The target was the excisionase from Legionella: MTKEQYFSREHPRYIPVPNWDIHYEWPSKSALRNLIFHKKTNGFDKVVVKVGKRVLINEAAFFEWVANQGKGV

The starting binder was a nanobody (VHH) of 124 residues: ELQLVESGGGLVQAGGSLTVSCAASGRTDDIDIMGWSRQAPGKERELVAGIIGGGITEYADSVKGRFTISRDNAKNTLYLQMNSLKPEDTAMYYCAALTFRRLSPRKGKVKEYWGQGTQVTVSG

Backbone model:
Amino acid sequence: MTKEQYFSREHPRYIPVPNWDIHYEWPSKSALRNLIFHKKTNGFDKVVVKVGKRVLINEAAFFEWVANQGKGV
Amino acid sequence: ELQLVESGGGLVQAGGSLTVSCAASGRTDDIDIMGWSRQAPGKERELVAGIIGGGITEYADSVKGRFTISRDNAKNTLYLQMNSLKPEDTAMYYCAALTFRRLSPRKGKVKEYWGQGTQVTVSG
């Protein structure tokens, strides 16, 4: 079974952390919260946006971040 | 097209160990996340473990300390080492991969692939 999703990199979707599992099975909400907790050291600060008390994931930035893990730039 | 094939399932006694494998073939250059999920009869599929990018791992609470996910990038193979197995671990184990492709400066695509599963049965 194959599922695919397209997204804008120019006008990205922002997904609230509690809603991530509506769109993707990995990472879990718990793993996302852990990545956000360490955002100042793991580069996830480029992925997370806070609007008031809400914590949102820039979908495109997340996948760019994943793709660059372990690679030199 | 990326294909995932699981193997290594079987019958094992409670307290035993088993390693399941997932061989990735075809277009493997875009794989950014791999993981294991499982489904027991009459239950919904649940995340077991995941490995992200360069090796960031996660586990369901029910398997932490007992299961280890690893990936051999040279062989394009994902592993799940299962120790201290319990009857509750009985399930079909599915391998999954998420690929990310930059289609253009303005568009990206994520595609999710699944294997057919390998059965793990733990007898008490």

The site spanned the target's N-terminal strand and the loop after it, a loop from Tyr24 to Ser28, and a helix from Phe62 to Gln69. The binder's CDR3 ran along the strand through backbone hydrogen bonds and also reached the helix. CDR1 and CDR2 met the helix and the Tyr24 to Ser28 loop, while framework residues gathered around target Glu25 and Trp26.

Numbering is sequential along each chain and follows no antibody scheme. All structures and outcomes here were computed predictions, not experimental results. Each candidate was built on the baseline, the best design up to that point, and compared with it.

The first candidate carried Phe100→Tyr in CDR3, where phenylalanine had rested against target Phe7, Phe63, Glu64 and Ala67. The predicted binding call was a gain, and this became the baseline. Tyrosine kept all but the Ala67 contact and added a hydrogen bond to Glu64, while binder Pro105 gained a backbone hydrogen bond to target Arg9. The hydroxyl probably helped by offering the acid a partner while preserving the ring's fit.

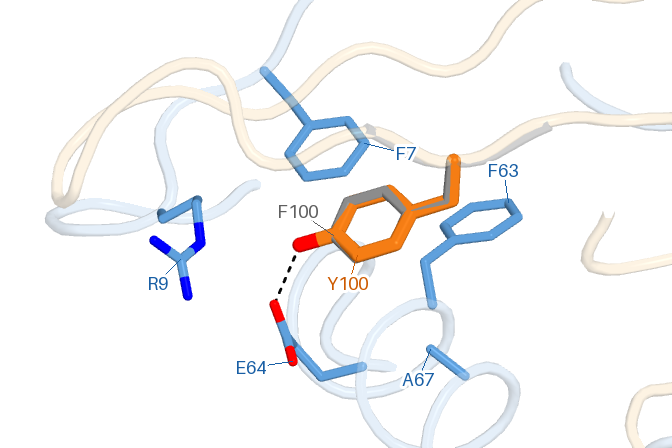
Phe100→Tyr, with the old side chain in gray, the new one in orange, and target Phe7, Arg9, Phe63, Glu64 and Ala67 in blue. Here and below, any dashes link polar atoms that lie close in one sampled model; a bond that most other predictions lack is treated as absent in the text.

Asp32→Phe in CDR1 came with Tyr100→Trp, Arg102→Ser and Gly108→Trp in CDR3. Asp32 had touched target Val66 and Ala67, Tyr100 and Arg102 had both bonded to target Glu64, and Gly108 had paired with the backbone of target Phe7. The variant's predicted affinity sank far below the baseline. Phe32 met target Phe63 and Val66, and Trp108 leaned on Phe7 and Arg9, but Trp100 reached only Ala67 and Ser102 had no lasting partner. Losing both links to Glu64 was a plausible cause, although no change was isolated.

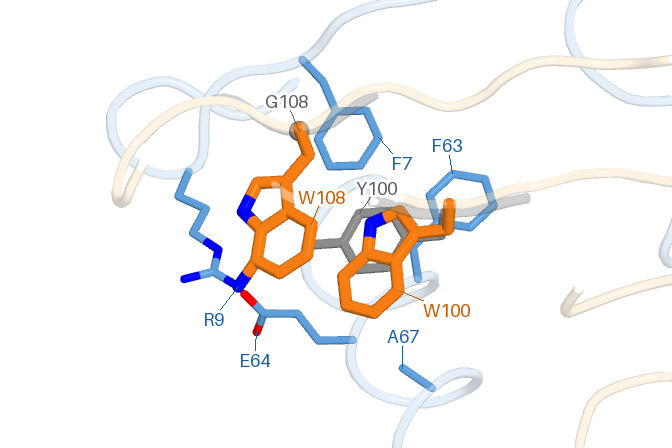
Gly108→Trp and Tyr100→Trp near target Phe7, Arg9, Phe63, Glu64 and Ala67.

Glu58→Asp shortened a CDR2 acid that had lain against target Pro27, Ser28 and Ala31, hydrogen bonding to both the backbone and side chain of Ser28. It was best thought of as neutral for predicted binding, and the baseline stood. Aspartate gave up Pro27 but preserved the Ser28 bonds, suggesting that the carboxylate mattered more than the length.

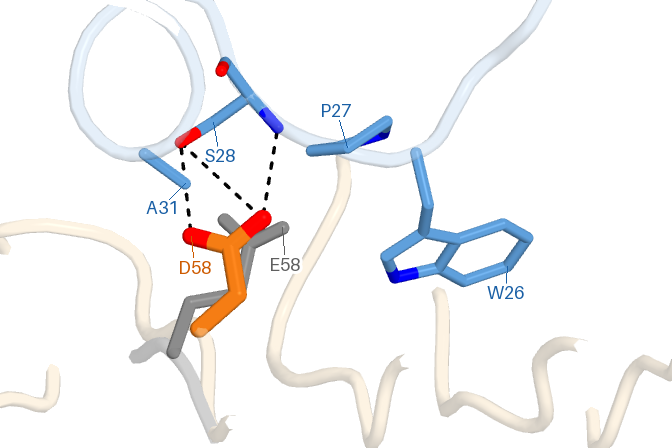
Glu58→Asp beside target Trp26, Pro27, Ser28 and Ala31.

Gly35→Tyr put a ring at a CDR1 position that had only grazed target Trp26. The change weakened predicted binding and was dropped. Tyrosine contacted target Glu25 and Trp26 and hydrogen bonded to Glu25, but binder Ala49 lost its backbone bond to Trp26, and binder Ile52 and Glu58 came off target Pro27. The added bulk may have unseated the target loop.

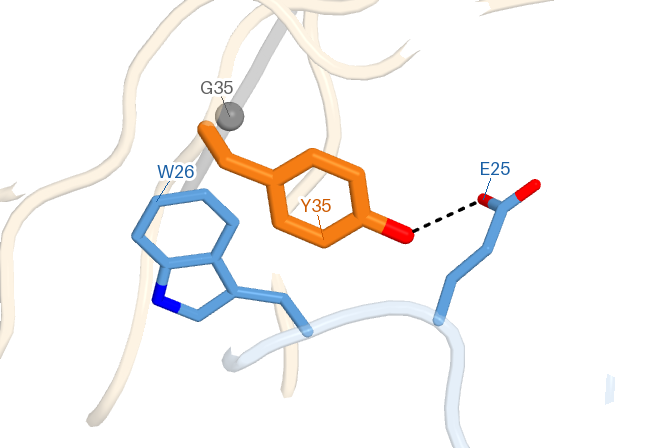
Gly35→Tyr with target Glu25 and Trp26.

The next candidate combined Glu58→Phe with Tyr100→Arg, Lys109→Gly and Lys111→Asn in CDR3. Glu58 and Tyr100 had hydrogen bonded to target Ser28 and Glu64 respectively, Lys109 had touched target Tyr6, and Lys111 had formed a salt bridge with target Glu4. When binding was modelled, the combination hurt it. Those bonds disappeared: Phe58 lay on target Trp26, Pro27 and Ala31, Arg100 on Ala67 and Asn111 on Glu4, while Gly109 scarcely met the strand. The lost polar pairings probably contributed, in unknown shares.

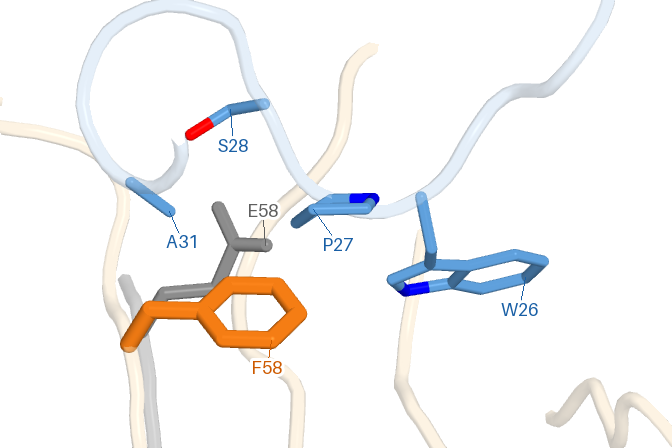
Glu58→Phe among target Trp26, Pro27, Ser28 and Ala31.

Lys107→Val replaced a CDR3 lysine that had leaned on target Tyr6. The computed binding call was no change, and lysine stayed. Valine only brushed target Tyr6, Phe7 and Arg9, so the lysine's contact was probably worth little.

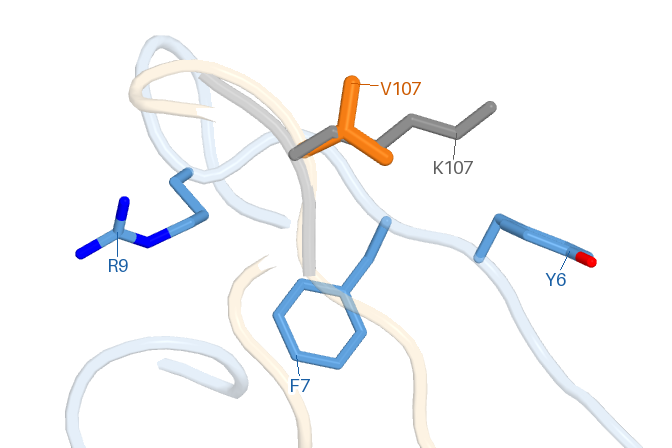
Lys107→Val near target Tyr6, Phe7 and Arg9.

Asp32→Leu removed a CDR1 charge that had sat against target Val66 and Ala67. The variant's expected affinity stayed about level with the baseline, and it was not adopted. Leucine kept both contacts and reached target Phe63, as did binder Leu98. Although a nonpolar side chain suited this helix face chemically, the extra contact seemed to add little.

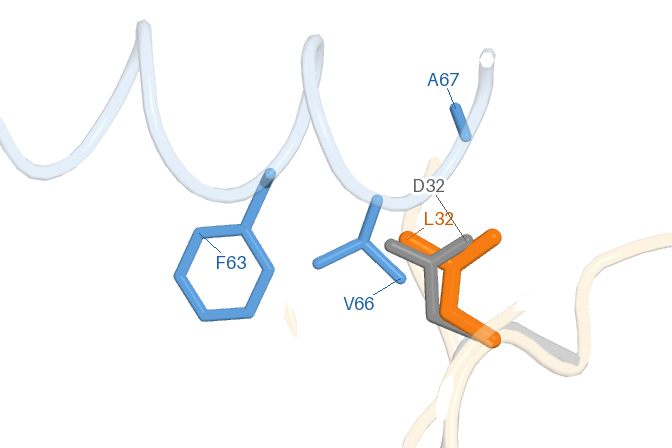
Asp32→Leu beside target Phe63, Val66 and Ala67.

Leu98→Asp introduced a charge in CDR3, where leucine had lightly touched target Tyr24, Trp26 and Phe63. This amounted to a downgrade in predicted binding. Aspartate found no stable contact, and binder Lys111 lost its salt bridge to target Glu4. A carboxylate is costly to take out of water, and these aromatic surroundings probably offered little compensation.

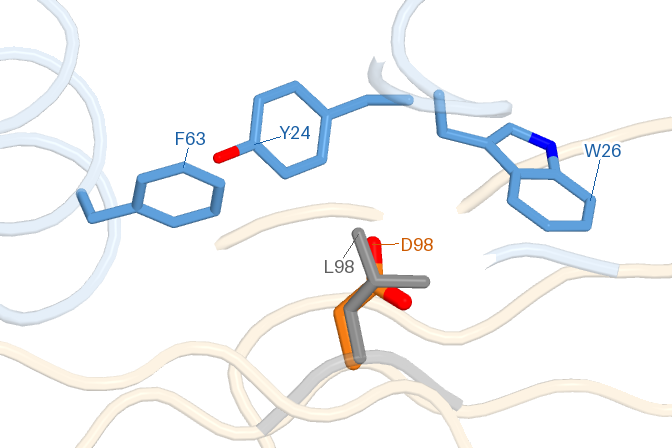
Leu98→Asp with target Tyr24, Trp26 and Phe63.

Lys111→His altered the CDR3 residue that had touched target Thr2 and paired with the charge of Glu4. It had no clear effect on modelled binding and was not kept. Histidine still lay against Glu4 without a salt bridge, which suggested that this ion pair was dispensable.

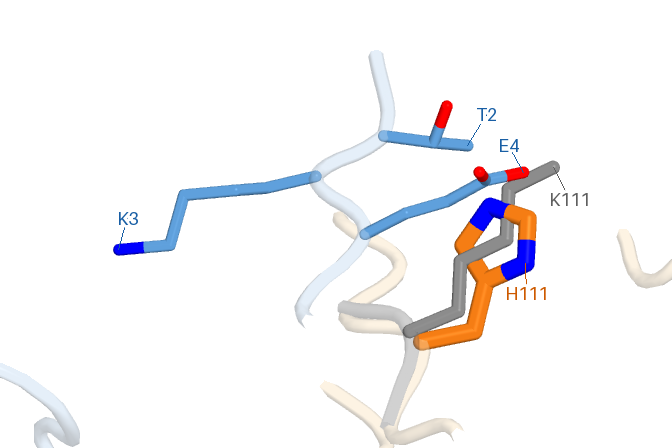
Lys111→His along target Thr2, Lys3 and Glu4.

Leu98→Tyr enlarged the CDR3 side chain that had skimmed target Tyr24, Trp26 and Phe63. In the computed evaluation it helped binding, and it entered the baseline. Tyrosine settled against all of those rings and hydrogen bonded to the backbone of target Glu25. It probably filled space that leucine had left open and that the short, charged aspartate could not use.

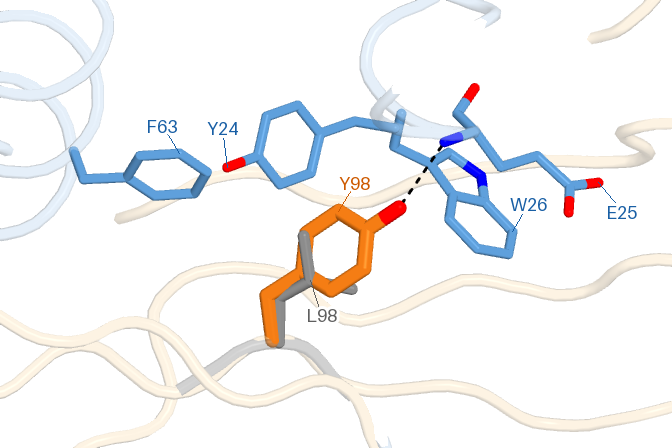
Leu98→Tyr among target Tyr24, Glu25, Trp26 and Phe63.

Ile33→Leu, Ile56→Ala, Arg102→Tyr and Lys111→Tyr spanned all three CDRs. Ile33 had contacted target Trp26 and Phe62, Ile56 had grazed target Leu35, Trp65 and Gln69, Arg102 had bonded to target Glu64 and Asn68, and Lys111 had touched target Thr2 and Glu4. The predicted binding call was a large loss. Leu33 added target Val66, Ala56 made no consistent contact, and Tyr111 kept only Glu4. Tyr102 replaced the Glu64 salt bridge with a hydrogen bond, and binder Ser37 let go of target Glu25 and Trp26. Either disturbance could have mattered, but the changes could not be separated.

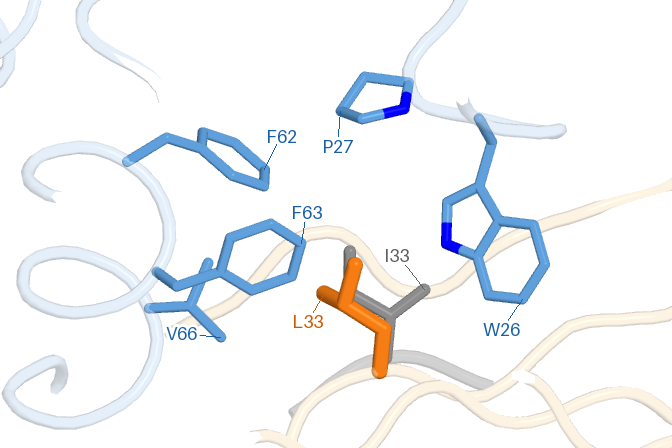
Ile33→Leu near target Trp26, Pro27, Phe62, Phe63 and Val66.

Asp32→Gln put a neutral amide where the CDR1 acid had met target Val66 and Ala67. Predicted affinity remained near the baseline, so aspartate stayed. Glutamine made the same contacts, and the position again appeared indifferent to charge.

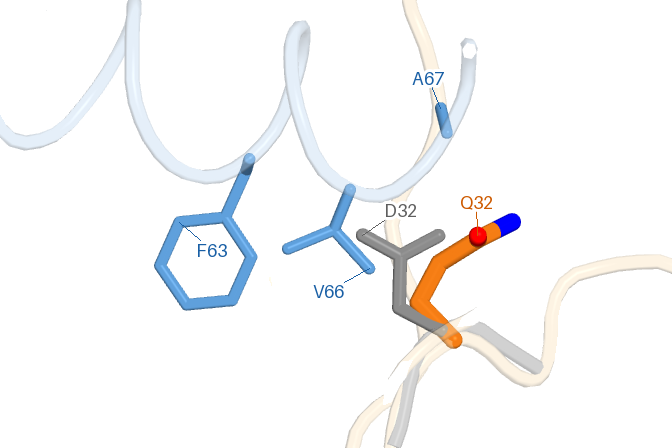
Asp32→Gln with target Phe63, Val66 and Ala67.

Glu58→Phe was then tried alone, replacing the CDR2 acid that had held target Ser28 and touched Pro27 and Ala31. It was best read as a severe downgrade to predicted binding. Phenylalanine retained only Ala31, and binder Ser37 lost target Glu25 and Trp26. New contacts between other binder residues and the target helix apparently could not make up for a ring unable to form the Ser28 bonds.

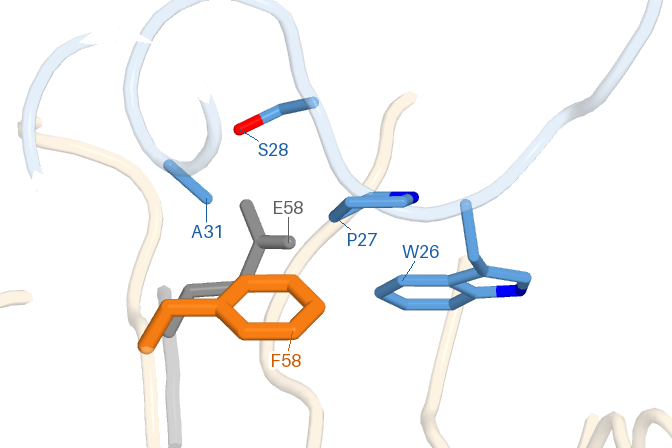
Glu58→Phe beside target Trp26, Pro27, Ser28 and Ala31.

Thr28→Ile in CDR1 accompanied Tyr98→Leu, Tyr100→Phe and Lys107→Gly in CDR3. Binder Thr28 and Lys107 had made little or no contact, whereas the tyrosines had bonded to the target's Glu25 backbone and to Glu64. Together the changes weakened modelled binding. Ile28 and Gly107 stayed peripheral, Leu98 held only target Phe63, and Phe100 kept its packing without the hydrogen bond. Undoing both tyrosines was the likeliest cause, given their earlier individual results, and a new salt bridge from binder Lys109 to target Glu4 did not offset the loss.

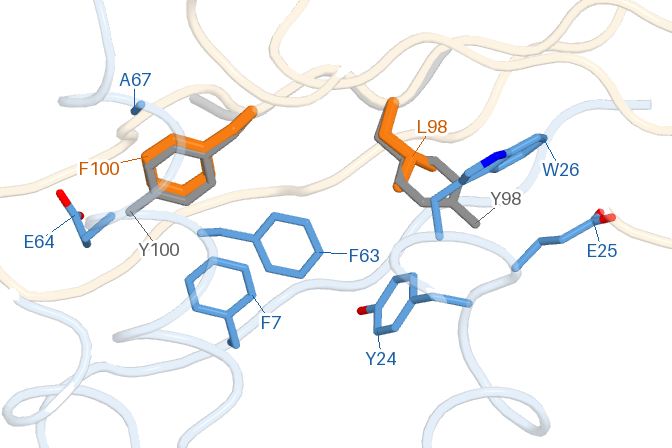
Tyr100→Phe and Tyr98→Leu with target Phe7, Tyr24, Glu25, Trp26, Phe63 and Glu64.

Glu58→Tyr set a hydroxyl-bearing ring where the CDR2 acid had engaged target Pro27, Ser28 and Ala31. Binding was computed for this change, which hurt it greatly. Tyrosine lay against target Ser30 and Ala31 with no bond to Ser28, and binder Leu47 lost its backbone bond to target Glu25. A hydroxyl at the end of a rigid ring seemed unable to stand in for the carboxylate.

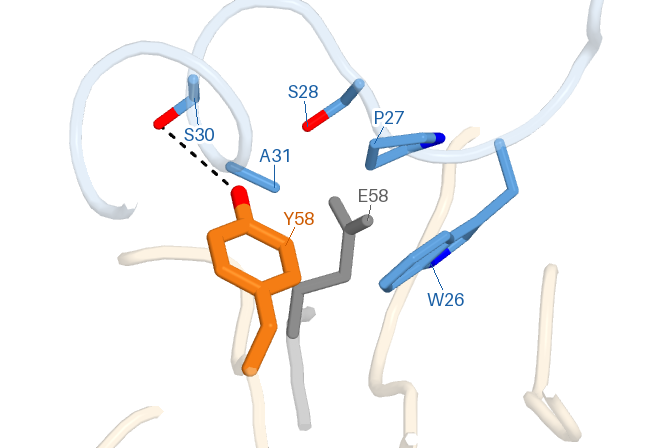
Glu58→Tyr near target Trp26, Pro27, Ser28, Ser30 and Ala31.

Glu112→Gln neutralized a CDR3 residue that had lain against target Lys3 and paired with its backbone. The modelled binding call was no change, and the baseline held. Glutamine preserved that pairing and added target Tyr24, while binder Ser37 lost its bond to target Glu25. The position probably worked mainly through its backbone.

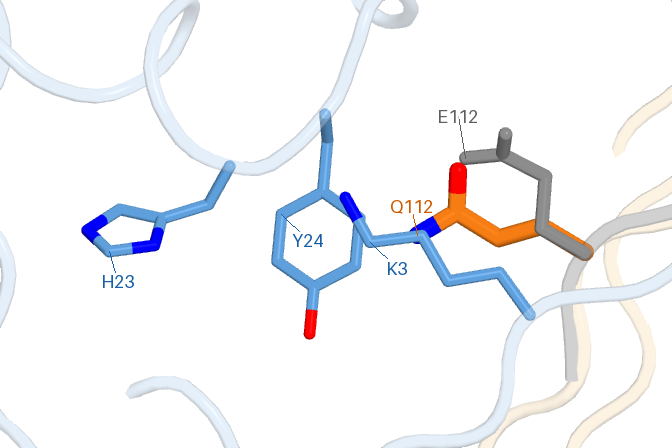
Glu112→Gln with target Lys3, His23 and Tyr24.

Arg106→Thr shortened a CDR3 residue that had touched target Glu10 and paired with the backbone of Arg9. The variant's predicted affinity rose above the baseline, and threonine was carried forward. It made the same contacts, so these did not explain the gain. Binder Lys109 acquired a salt bridge to target Glu4, and less positive charge near Arg9 may have helped, but neither explanation was established.

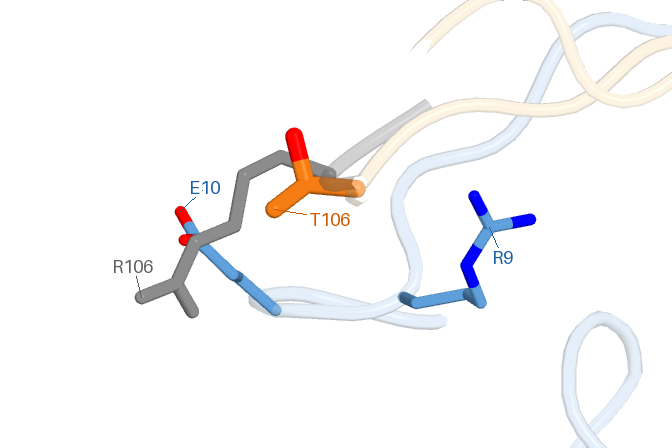
Arg106→Thr beside target Arg9 and Glu10.

Asp32→Ala in CDR1 and Gly55→Asn in CDR2 came with Lys107→Glu and Lys111→Ser in CDR3. Asp32 had touched target Val66 and Ala67, Gly55 had lacked a regular partner, Lys107 had brushed target Phe7 and Ser8, and Lys111 had engaged target Thr2 and Glu4. The set counted as an upgrade to predicted binding and became the baseline. Glu107 now rested on target Ser8 and Ser111 on target Met1, while Ala32 hardly reached Val66 and Asn55 remained unengaged. A better fit along the strand was possible, but no single change could be credited.

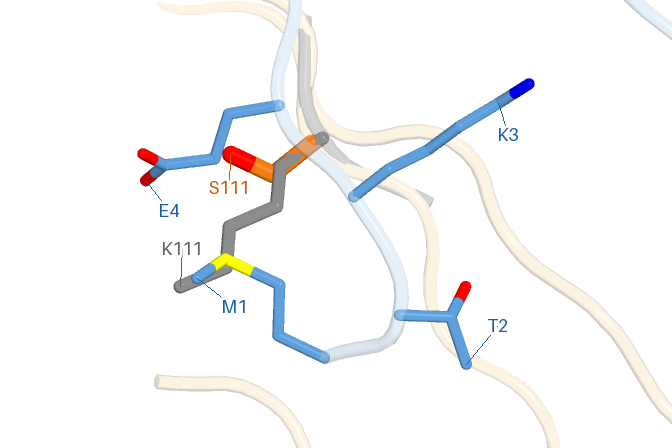
Lys111→Ser along target Met1, Thr2, Lys3 and Glu4.

Glu58→Val placed a small, branched side chain where the CDR2 acid had bonded to target Ser28 and touched Pro27 and Ala31. It sharply weakened predicted binding and was dropped. Valine reached only Ala31, and binder Ser37, Leu47 and Ala49 lost their hydrogen bonds to target Glu25 or Trp26. Since a small residue fared poorly just as the rings had, the missing carboxylate was a likelier common cause than bulk.

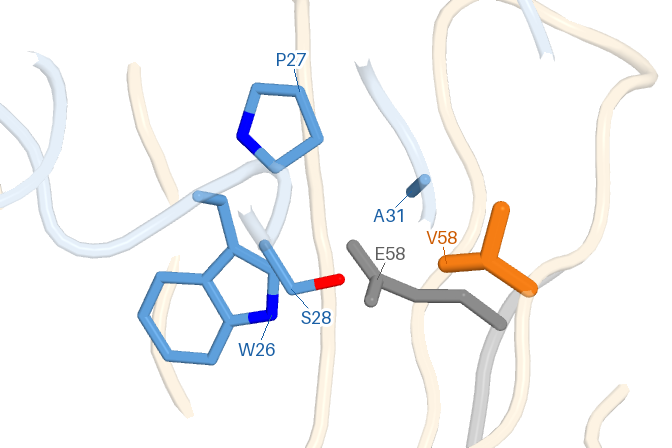
Glu58→Val among target Trp26, Pro27, Ser28 and Ala31.

The best design overall had this sequence: ELQLVESGGGLVQAGGSLTVSCAASGRTDDIAIMGWSRQAPGKERELVAGIIGGNITEYADSVKGRFTISRDNAKNTLYLQMNSLKPEDTAMYYCAAYTYRRLSPTEGKVSEYWGQGTQVTVSG

It carried Asp32→Ala, Gly55→Asn, Leu98→Tyr, Phe100→Tyr, Arg106→Thr, Lys107→Glu and Lys111→Ser. Its predicted binding was far better than that of the start, and its interface was modelled with confidence.

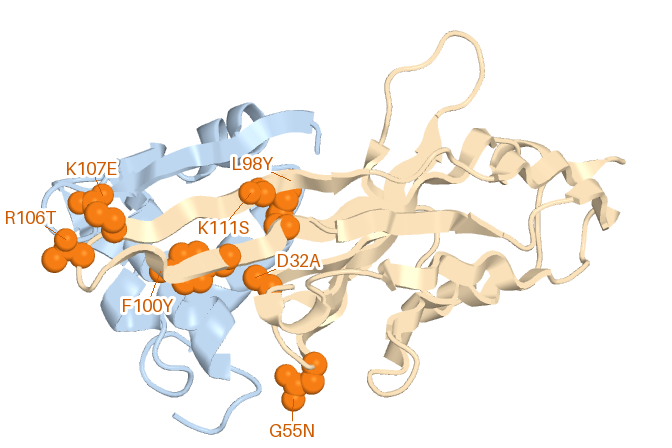
The whole final complex, with the target in pale blue, the binder in pale orange, and side chains that differ from the start as orange spheres.

The predictions favored a binder that combined aromatic packing with well-placed hydrogen bonds. Tyrosine at binder position 98 suited the surface around target Tyr24 and Trp26, and tyrosine at 100 covered target Phe7 and Phe63 while bonding to Glu64. Position 58 called for a carboxylate, from either Glu or Asp, to hold target Ser28. Threonine was preferred to arginine at 106, for uncertain reasons. Binder Arg102 looked worth keeping for its salt bridge to target Glu64, although it was only ever changed alongside other residues.

The favored designs also preserved the CDR3 backbone pairing with target Lys3, Gln5, Phe7 and Arg9, and the framework contacts around target Glu25 and Trp26. Binder positions 32, 107, 111 and 112 tolerated substitution. The predictions argued against aromatic or nonpolar residues at 58, an acid at 98 and a large ring at 35, and more tentatively against Trp or Arg at 100. Added contact did not pay in the models when it came with a looser hold on the target loop from Glu25 to Ser28.